The binder covered a mostly helical face of profilin, an actin-binding protein, here from pear (Pyrus communis). This face joins the first helix, the acidic loop after it and the C-terminal helix, mixing nonpolar patches with exposed charges.

Target sequence: SWQAYVDDHLMCDIDGHHLTAAAILGHDGSVWAQSSTFPKFKPEEITAIMKDFDEPGSLAPTGLHLGGTKYMVIQGEGGAVIRGKKGSGGVTVKKTSQALVFGIYEEPLTPGQCNMIVERLGDYLIDQGL

Starting design, an 80-residue minibinder: SPAALLARARRYLRLVRRSRVPRHLRRLMIWALRRGIRFLRRRAAGEEGEETEEEEEMEEAYVRAMIRQYRKVIRRYRRQ

The predicted pose of the binder on its target:
């Protein structure tokens, strides 16, 4: 089930800590699975994220909005990964053929740890044609 | 040591295959361990990759973290 990917991979313990929240969405914003902590988001936030994947850089002037939180867009990988930062936390969004994988973190979890766990699941899904 | 980590990764690959972990999650775990094993085999054989030294250290750290995580996942599903 998709929920097991969230519960047992994305929300796993990494050096005594874990992501604040995680989710796997379809490109249209449909929820395939999410942690209980994942913020209630709006469809237009997902549409904006997908636009940046199609036209890299479109979110930079306005920020990445998710669940009413605004993240400053930082260096990502155009068309594949968008990374955002706010204070001591941030977000990583990985696009696959059919899905968007989200991870939200706060200190003491690091951006690198968040990127690694989110992007590795994304790479697996891509390998599986998803 | 890369050799010790490789041996541990191979042991956990066998443990995951025999575990009660749900099939979809088990497939991800196997995929991740195999990827780590391929990387560690290249390092032990002295083969050149495209990774920088820093990228190689990050990959080794990831493999260690995944083994720690997978031990916890296996234990969780054993108790069900």
């Amino acid at each position: 089930s998709w929920q097991a990917y969230v519960d047992d991979h994305l929300m796993c313990d990494i050096d005594g800590h874990h992501l604040t929240a995680a989710a796997i969405l379809g490109h249209d914003g449909s929820v395939w699975a999410q942690s209980s902590t994942f913020p209630k988001f709006k469809p237009e936030e997902i549409t904006a994220i997908m636009k940046d994947f199609d036209e890299p850089g479109s979110l930079a002037p306005t920020g990445l909005h998710l669940g009413g939180t605004k993240y400053m867009v930082i260096q990502g990988e155009g068309g594949a990964v968008i990374r955002g930062k706010k204070g001591s936390g941030g977000v990583t969004v990985k696009k696959t053929s059919q899905a968007l994988v989200f991870g939200i973190y706060e200190e003491p979890l690091t951006p690198g740890q968040c990127n690694m766990i989110v992007e590795r699941l994304g790479d697996y899904l891509i390998d599986q044609g998803l | 040591s890369p050799a010790a980590l490789l041996a541990r990764a191979r042991r956990y690959l066998r443990l995951v295959r025999r575990s009660r972990v749900p099939r979809h999650l088990r497939r991800l775990m196997i995929w991740a361990l195999r990827r780590g094993i391929r990387f560690l085999r290249r390092r032990a054989a002295g083969e050149e990759g495209e990774e920088t030294e820093e990228e190689e250290e990050m990959e080794e750290a990831y493999v260690r973290a995944m083994i720690r995580q997978y031990r916890k996942v296996i234990r969780r599903y054993r108790r069900q």

Nothing was measured at the bench; all structures and binding effects are computational predictions.

The binder's second helix lay against target Y5, H9 and Y124, while its third ran from target M116 and R120 toward D8. Each round made two swaps in the working design, the best binder up to that point.

## Round 1: L28A and Y77Q

Binder L28 sat among target H9, L121 and Y124, and binder Y77 hydrogen-bonded to target D8. Computed binding went down sharply, and the pair was dropped. A28 stayed near the target's rings but lost L121, while Q77 found no lasting partner. Alanine probably underfilled a nonpolar site, though the lost hydrogen bond may also have mattered.

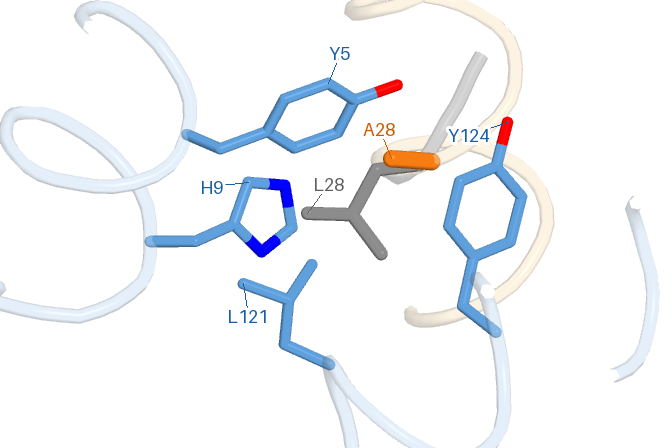
L28A near target Y5, H9, L121 and Y124, with the old side chain gray, the new one orange and target residues blue. The close-ups each come from a single predicted structure, whose polar contacts are dashed; the text counts only contacts that most of the models share.

## Round 2: E56L and M58L

Neither E56 nor M58, both on the binder's third helix, had a steady hold on the target. The modelled interaction got much stronger, and this became the working design. L58 settled against target G112, Q113 and M116, while L56 remained out of contact. Leucine, branched and less flexible than methionine, may suit that shallow patch, but neither swap was tested alone.

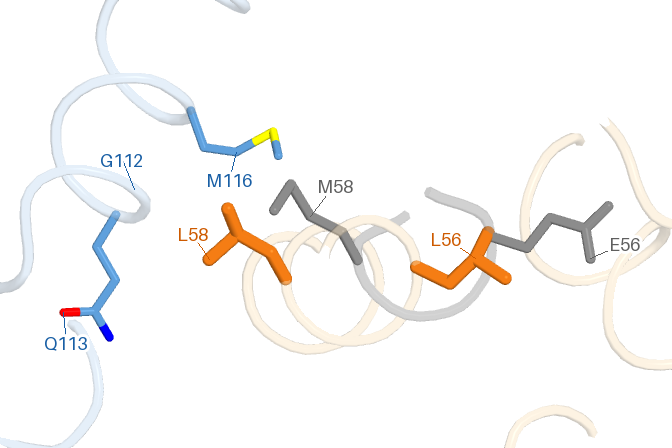
M58L and E56L, with target G112, Q113 and M116.

## Round 3: L28A and R76Y

Binder L28 nestled among target Y5, H9, L121 and Y124, and binder R76 formed a salt bridge with target D8. The combination was computed to be strongly unfavorable and was discarded. A28 lost target H9 and L121, and Y76 made no sustained contact. Reduced nonpolar burial and the missing charge pair were both plausible costs.

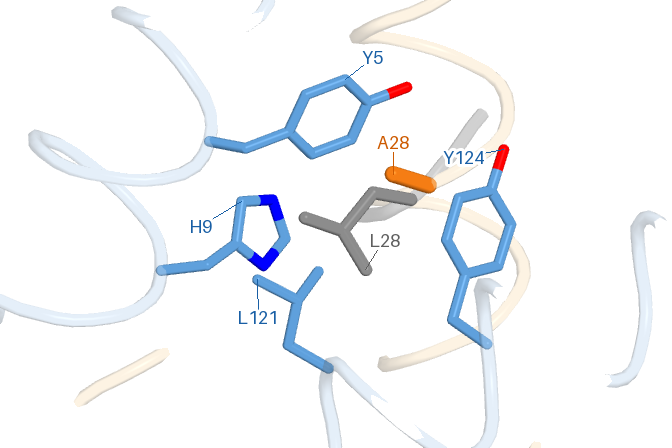
L28A beside target Y5, H9, L121 and Y124.

## Round 4: L58S and R76Q

These swaps replaced the binder leucine covering target G112, Q113 and M116, and the arginine paired with target D8. Computed binding fell steeply, so the working design stood. S58 only grazed target M116, and Q76 only grazed D8. Glutamine is shorter than arginine and cannot form a salt bridge, a likely penalty, though serine's share was unresolved.

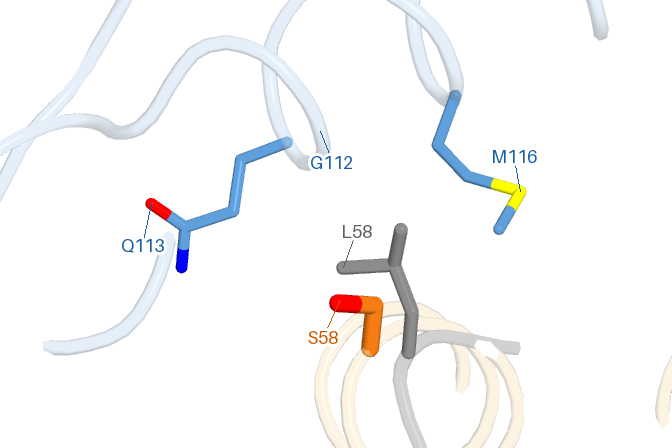
L58S with target G112, Q113 and M116.

## Round 5: R8I and L58E

Binder R8, on the first helix, lay outside the interface, while L58 rested on target G112, Q113 and M116. The modelled interaction became far weaker, and neither swap was kept. I8 made no contact, and E58 merely brushed target T110, G112 and M116. Poorer packing may have contributed, but so might an effect of R8I on the binder's own fold.

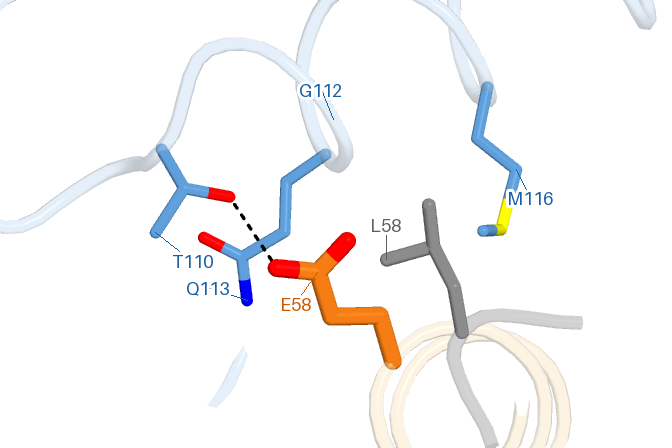
L58E near target T110, G112, Q113 and M116.

## Round 6: A65P and Q69K

Binder A65 touched target I14. Binder Q69 lay against target D8 and C12 and hydrogen-bonded to the D8 backbone. This pair was computed to be highly unfavorable and was set aside. P65 left I14, and K69 retained only C12. Proline lacks the backbone NH that a helix needs, so it may have distorted the third helix, compounding the lost hydrogen bond.

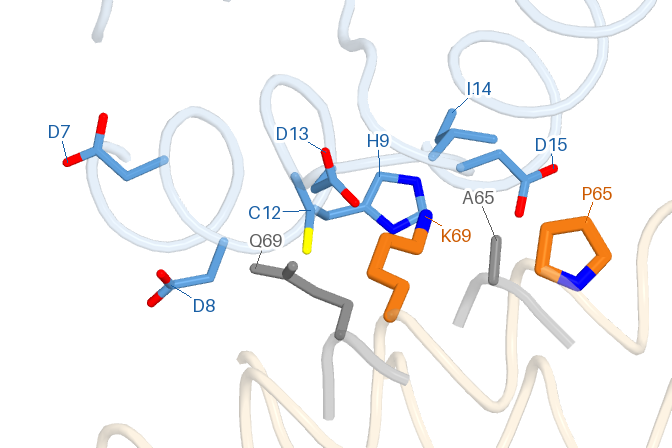
Q69K and A65P along target D8, H9, C12, D13, I14 and D15.

## Round 7: A32Q and R71A

Binder A32, on the second helix, and R71, on the third, had no regular target partners. Computed binding went up, and both swaps joined the working design. Q32 reached just to the edge of target R120 and L121, while A71 stayed clear. Such light contact did not explain the gain well; alanine's preference for helices might have helped.

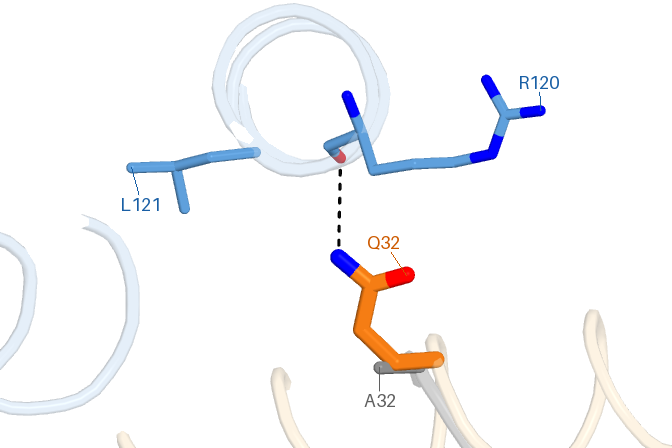
A32Q beside target R120 and L121.

## Round 8: H24P and I67T

Binder H24 leaned on target Y5 and hydrogen-bonded to the backbone of S1; binder I67 was not engaged. Computed binding hardly moved, and the working design was retained. P24 made a backbone hydrogen bond to target Y5, and T67 stayed out of contact. Proline is often tolerated near the start of a helix, which may have applied here.

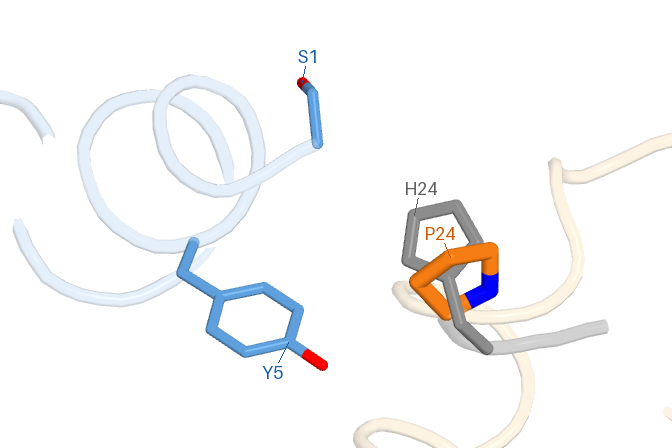
H24P with target S1 and Y5.

## Round 9: E51R and A61R

Binder E51 sat in a loop without target contacts, and A61 just skimmed target D15. The modelled interaction was essentially unchanged, so the swaps were not adopted. R61 formed a salt bridge with target D15, while R51 found no partner. An exposed charge pair may gain little over leaving both charges in water.

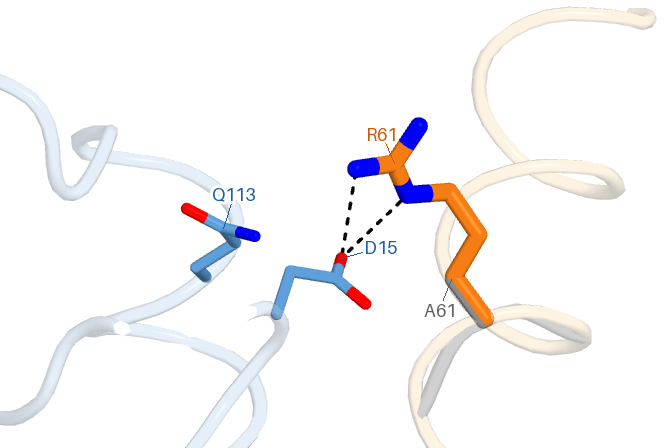
A61R near target D15 and Q113.

## Round 10: Q32F and R35Q

Binder Q32 lightly touched target R120 and L121, and binder R35 lay against R120 despite their shared positive charge. The pair was computed to be roughly neutral and was left out. F32 spread across target H9, R120, L121 and Y124, while Q35 disengaged. Binder L28 lost target L121, so the ring perhaps redistributed packing more than it added any.

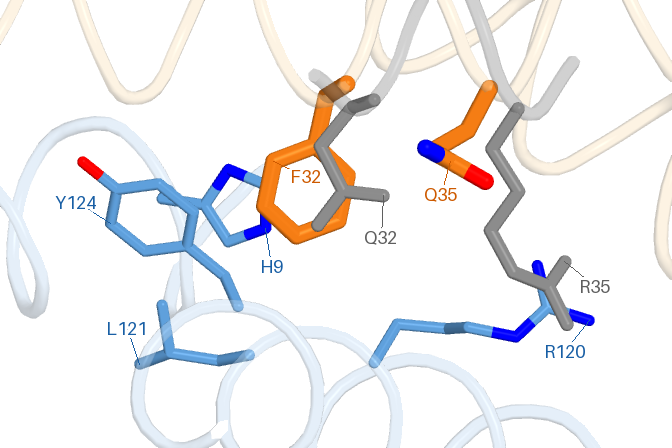
Q32F and R35Q with target H9, R120, L121 and Y124.

## Round 11: Y62W and A65M

Binder Y62 lay across target M116, I117 and R120, with A65 against target I14. Computed binding declined, and the working design stayed. W62 kept the tyrosine's partners and added target H9, but M65 made only glancing contact with I14 and I117. Binder L25 also lost target A4 and Y5, suggesting that the extra bulk shifted the fit.

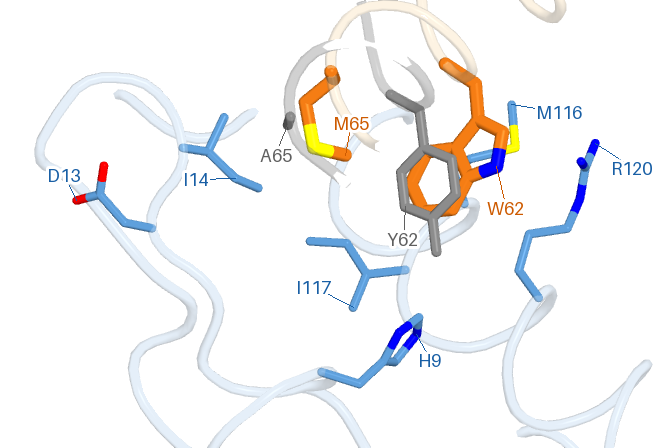
Y62W and A65M among target H9, D13, I14, M116, I117 and R120.

## Round 12: L28F and Q32F

Binder L28 occupied the site lined by target Y5, H9, L121 and Y124, with Q32 at its margin near R120 and L121. The modelled interaction weakened greatly, and the pair was rejected. F28 kept all the leucine's partners, while F32 scarcely reached target R120. Since Q32F had been tolerated in round 10, suspicion fell on F28, or on crowding between rings one helical turn apart.

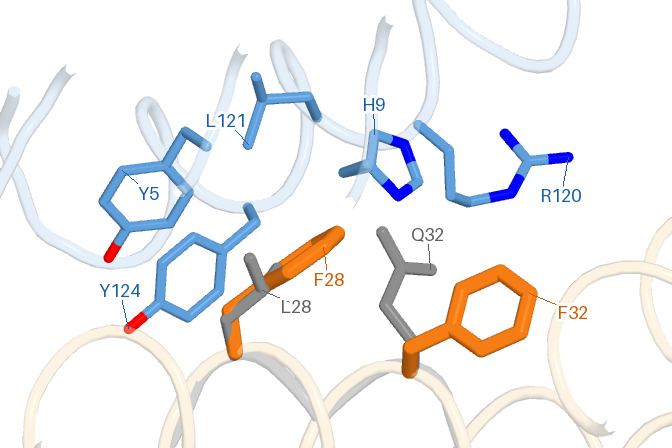
L28F and Q32F with target Y5, H9, R120, L121 and Y124.

## Round 13: H24E and L58E

Binder H24 contacted target S1 and Y5, and L58 covered target G112, Q113 and M116. Computed binding held about level, and neither swap went forward. E24 brushed target S1, Y5 and Y124, and E58 kept only G112. The contacts did not explain this tolerance. Evidently L58E was not always costly, so round 5's loss could not be assigned to it alone.

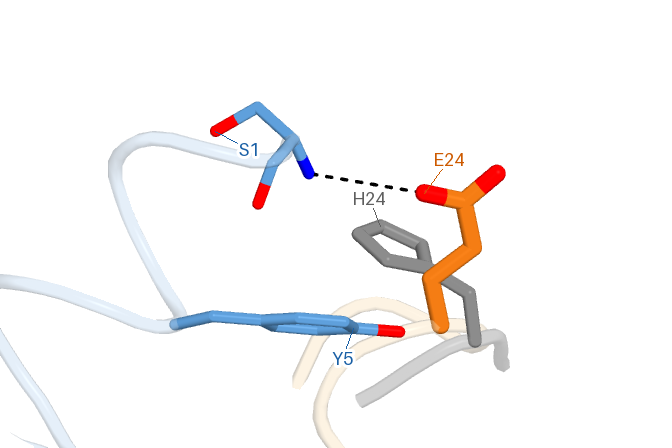
H24E beside target S1 and Y5.

## Round 14: R27K and R35H

Binder R27 grazed target Y124 and Q128, while R35 rested against target R120. The modelled interaction stayed much the same, as did the working design. K27 hydrogen-bonded to target Q128, and H35 to R120. These exposed bonds probably just replaced bonds to water, and easing the like-charge contact brought no evident benefit.

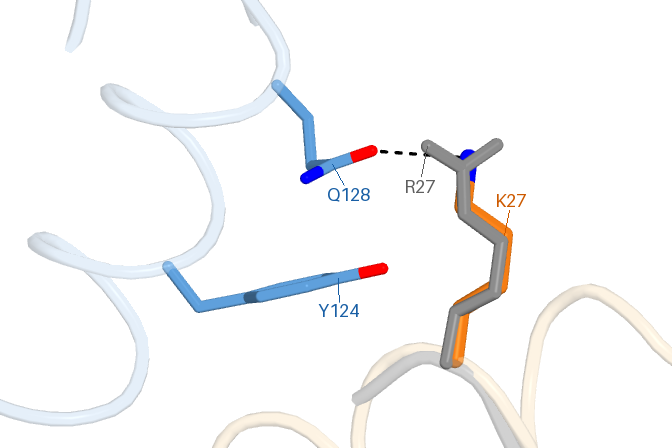
R27K near target Y124 and Q128.

## Round 15: L28V and Y62W

Binder L28 contacted target Y5, H9, L121 and Y124, and Y62 contacted target M116, I117 and R120. These swaps were computed to be unfavorable and were not kept. V28 fell short of target L121, while W62 added I14. Valine's shorter reach and weaker helix preference were possible causes, although tryptophan had also accompanied the decline in round 11.

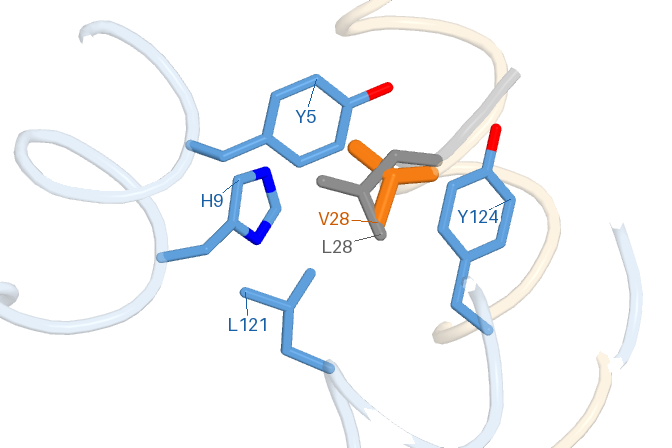
L28V among target Y5, H9, L121 and Y124.

## Round 16: A65R and Q69H

Binder A65 met target I14, and Q69 met target C12 and D8, hydrogen-bonding to the latter's backbone. Computed binding showed no clear change, so the working design carried on. H69 reproduced the glutamine's contacts, and R65 kept target I14 while forming a salt bridge with D15. Histidine seemed an adequate substitute, and pairing with D15 again gave no apparent advantage.

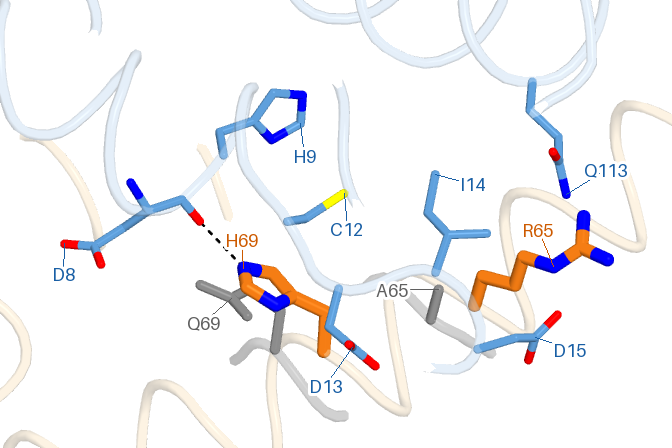
Q69H and A65R with target D8, C12, D13, I14 and D15.

## Round 17: R35F and E59L

Both binder residues met target R120: R35 by side-chain contact, and E59 through a salt bridge while also touching M116. The modelled interaction got weaker, and the pair was dropped. F35 stayed against R120, but L59 kept only M116. Because other replacements of R35 had been tolerated, the lost salt bridge was the likelier cause.

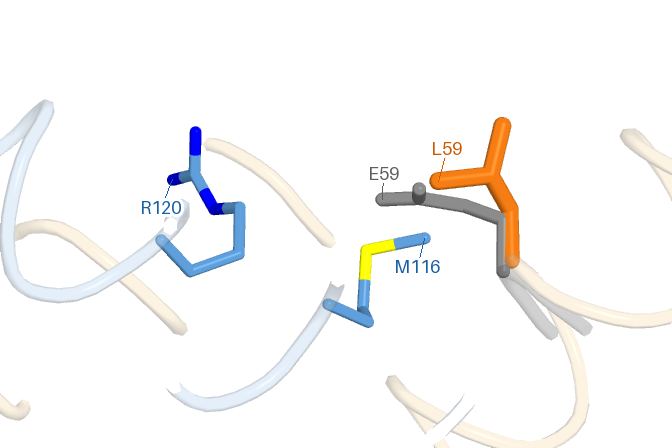
E59L with target M116 and R120.

## Round 18: E59D and R76H

Binder E59 and R76 formed salt bridges with target R120 and D8, respectively. Computed binding dropped heavily, and the swaps were discarded. The variant could not be placed reliably on the target, leaving its contacts unknown. Aspartate is shorter than glutamate, and histidine is shorter than arginine and mostly uncharged, so both bridges may have suffered.

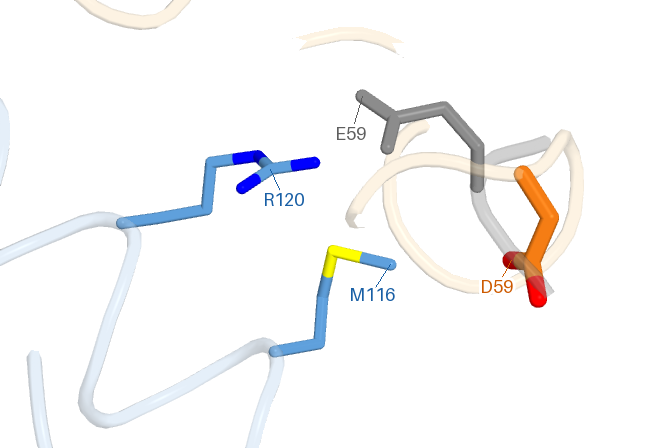
E59D near target M116 and R120, with the variant laid onto the earlier design's pose.

## What this target wants

The best design came from round 7 and carried A32Q, E56L, M58L and R71A. Its computed binding was far stronger than the starting design's, and its interface was modelled with confidence.

Final design: SPAALLARARRYLRLVRRSRVPRHLRRLMIWQLRRGIRFLRRRAAGEEGEETEEELELEEAYVRAMIRQYAKVIRRYRRQ

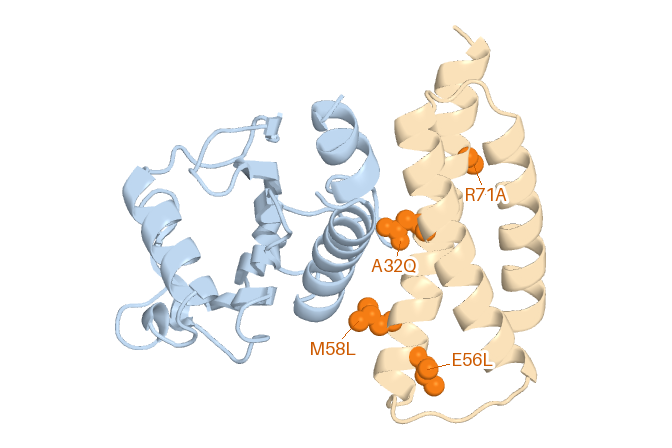
The whole final complex, with the target pale blue, the binder pale orange and side chains that differ from the start as orange spheres.

With swaps always paired, lessons about single positions remained inferences. The predictions favored a mid-sized aliphatic side chain, leucine, at binder position 28, among target Y5, H9, L121 and Y124, and tyrosine at 62, over target M116, I117 and R120. Leucine at 58, against target G112, Q113 and M116, came with the largest gain, although glutamate was tolerated there once. Binder L25, on target A4 and Y5, and W31, on target D123, Y124 and D127, extended the interface but were never varied.

The predictions also favored long, complementary charged side chains: binder R76 for target D8 and binder E59 for target R120. Position 69 appeared to suit glutamine or histidine, either able to hydrogen-bond to the target D8 backbone. Binder positions 24, 27 and 35 were more forgiving, and extra salt bridges to target D15 added no clear computed benefit.

The changes to avoid, by these predictions, were shrinking or enlarging binder L28, giving up either favored salt bridge, placing tryptophan at 62 and putting proline in the middle of the third helix.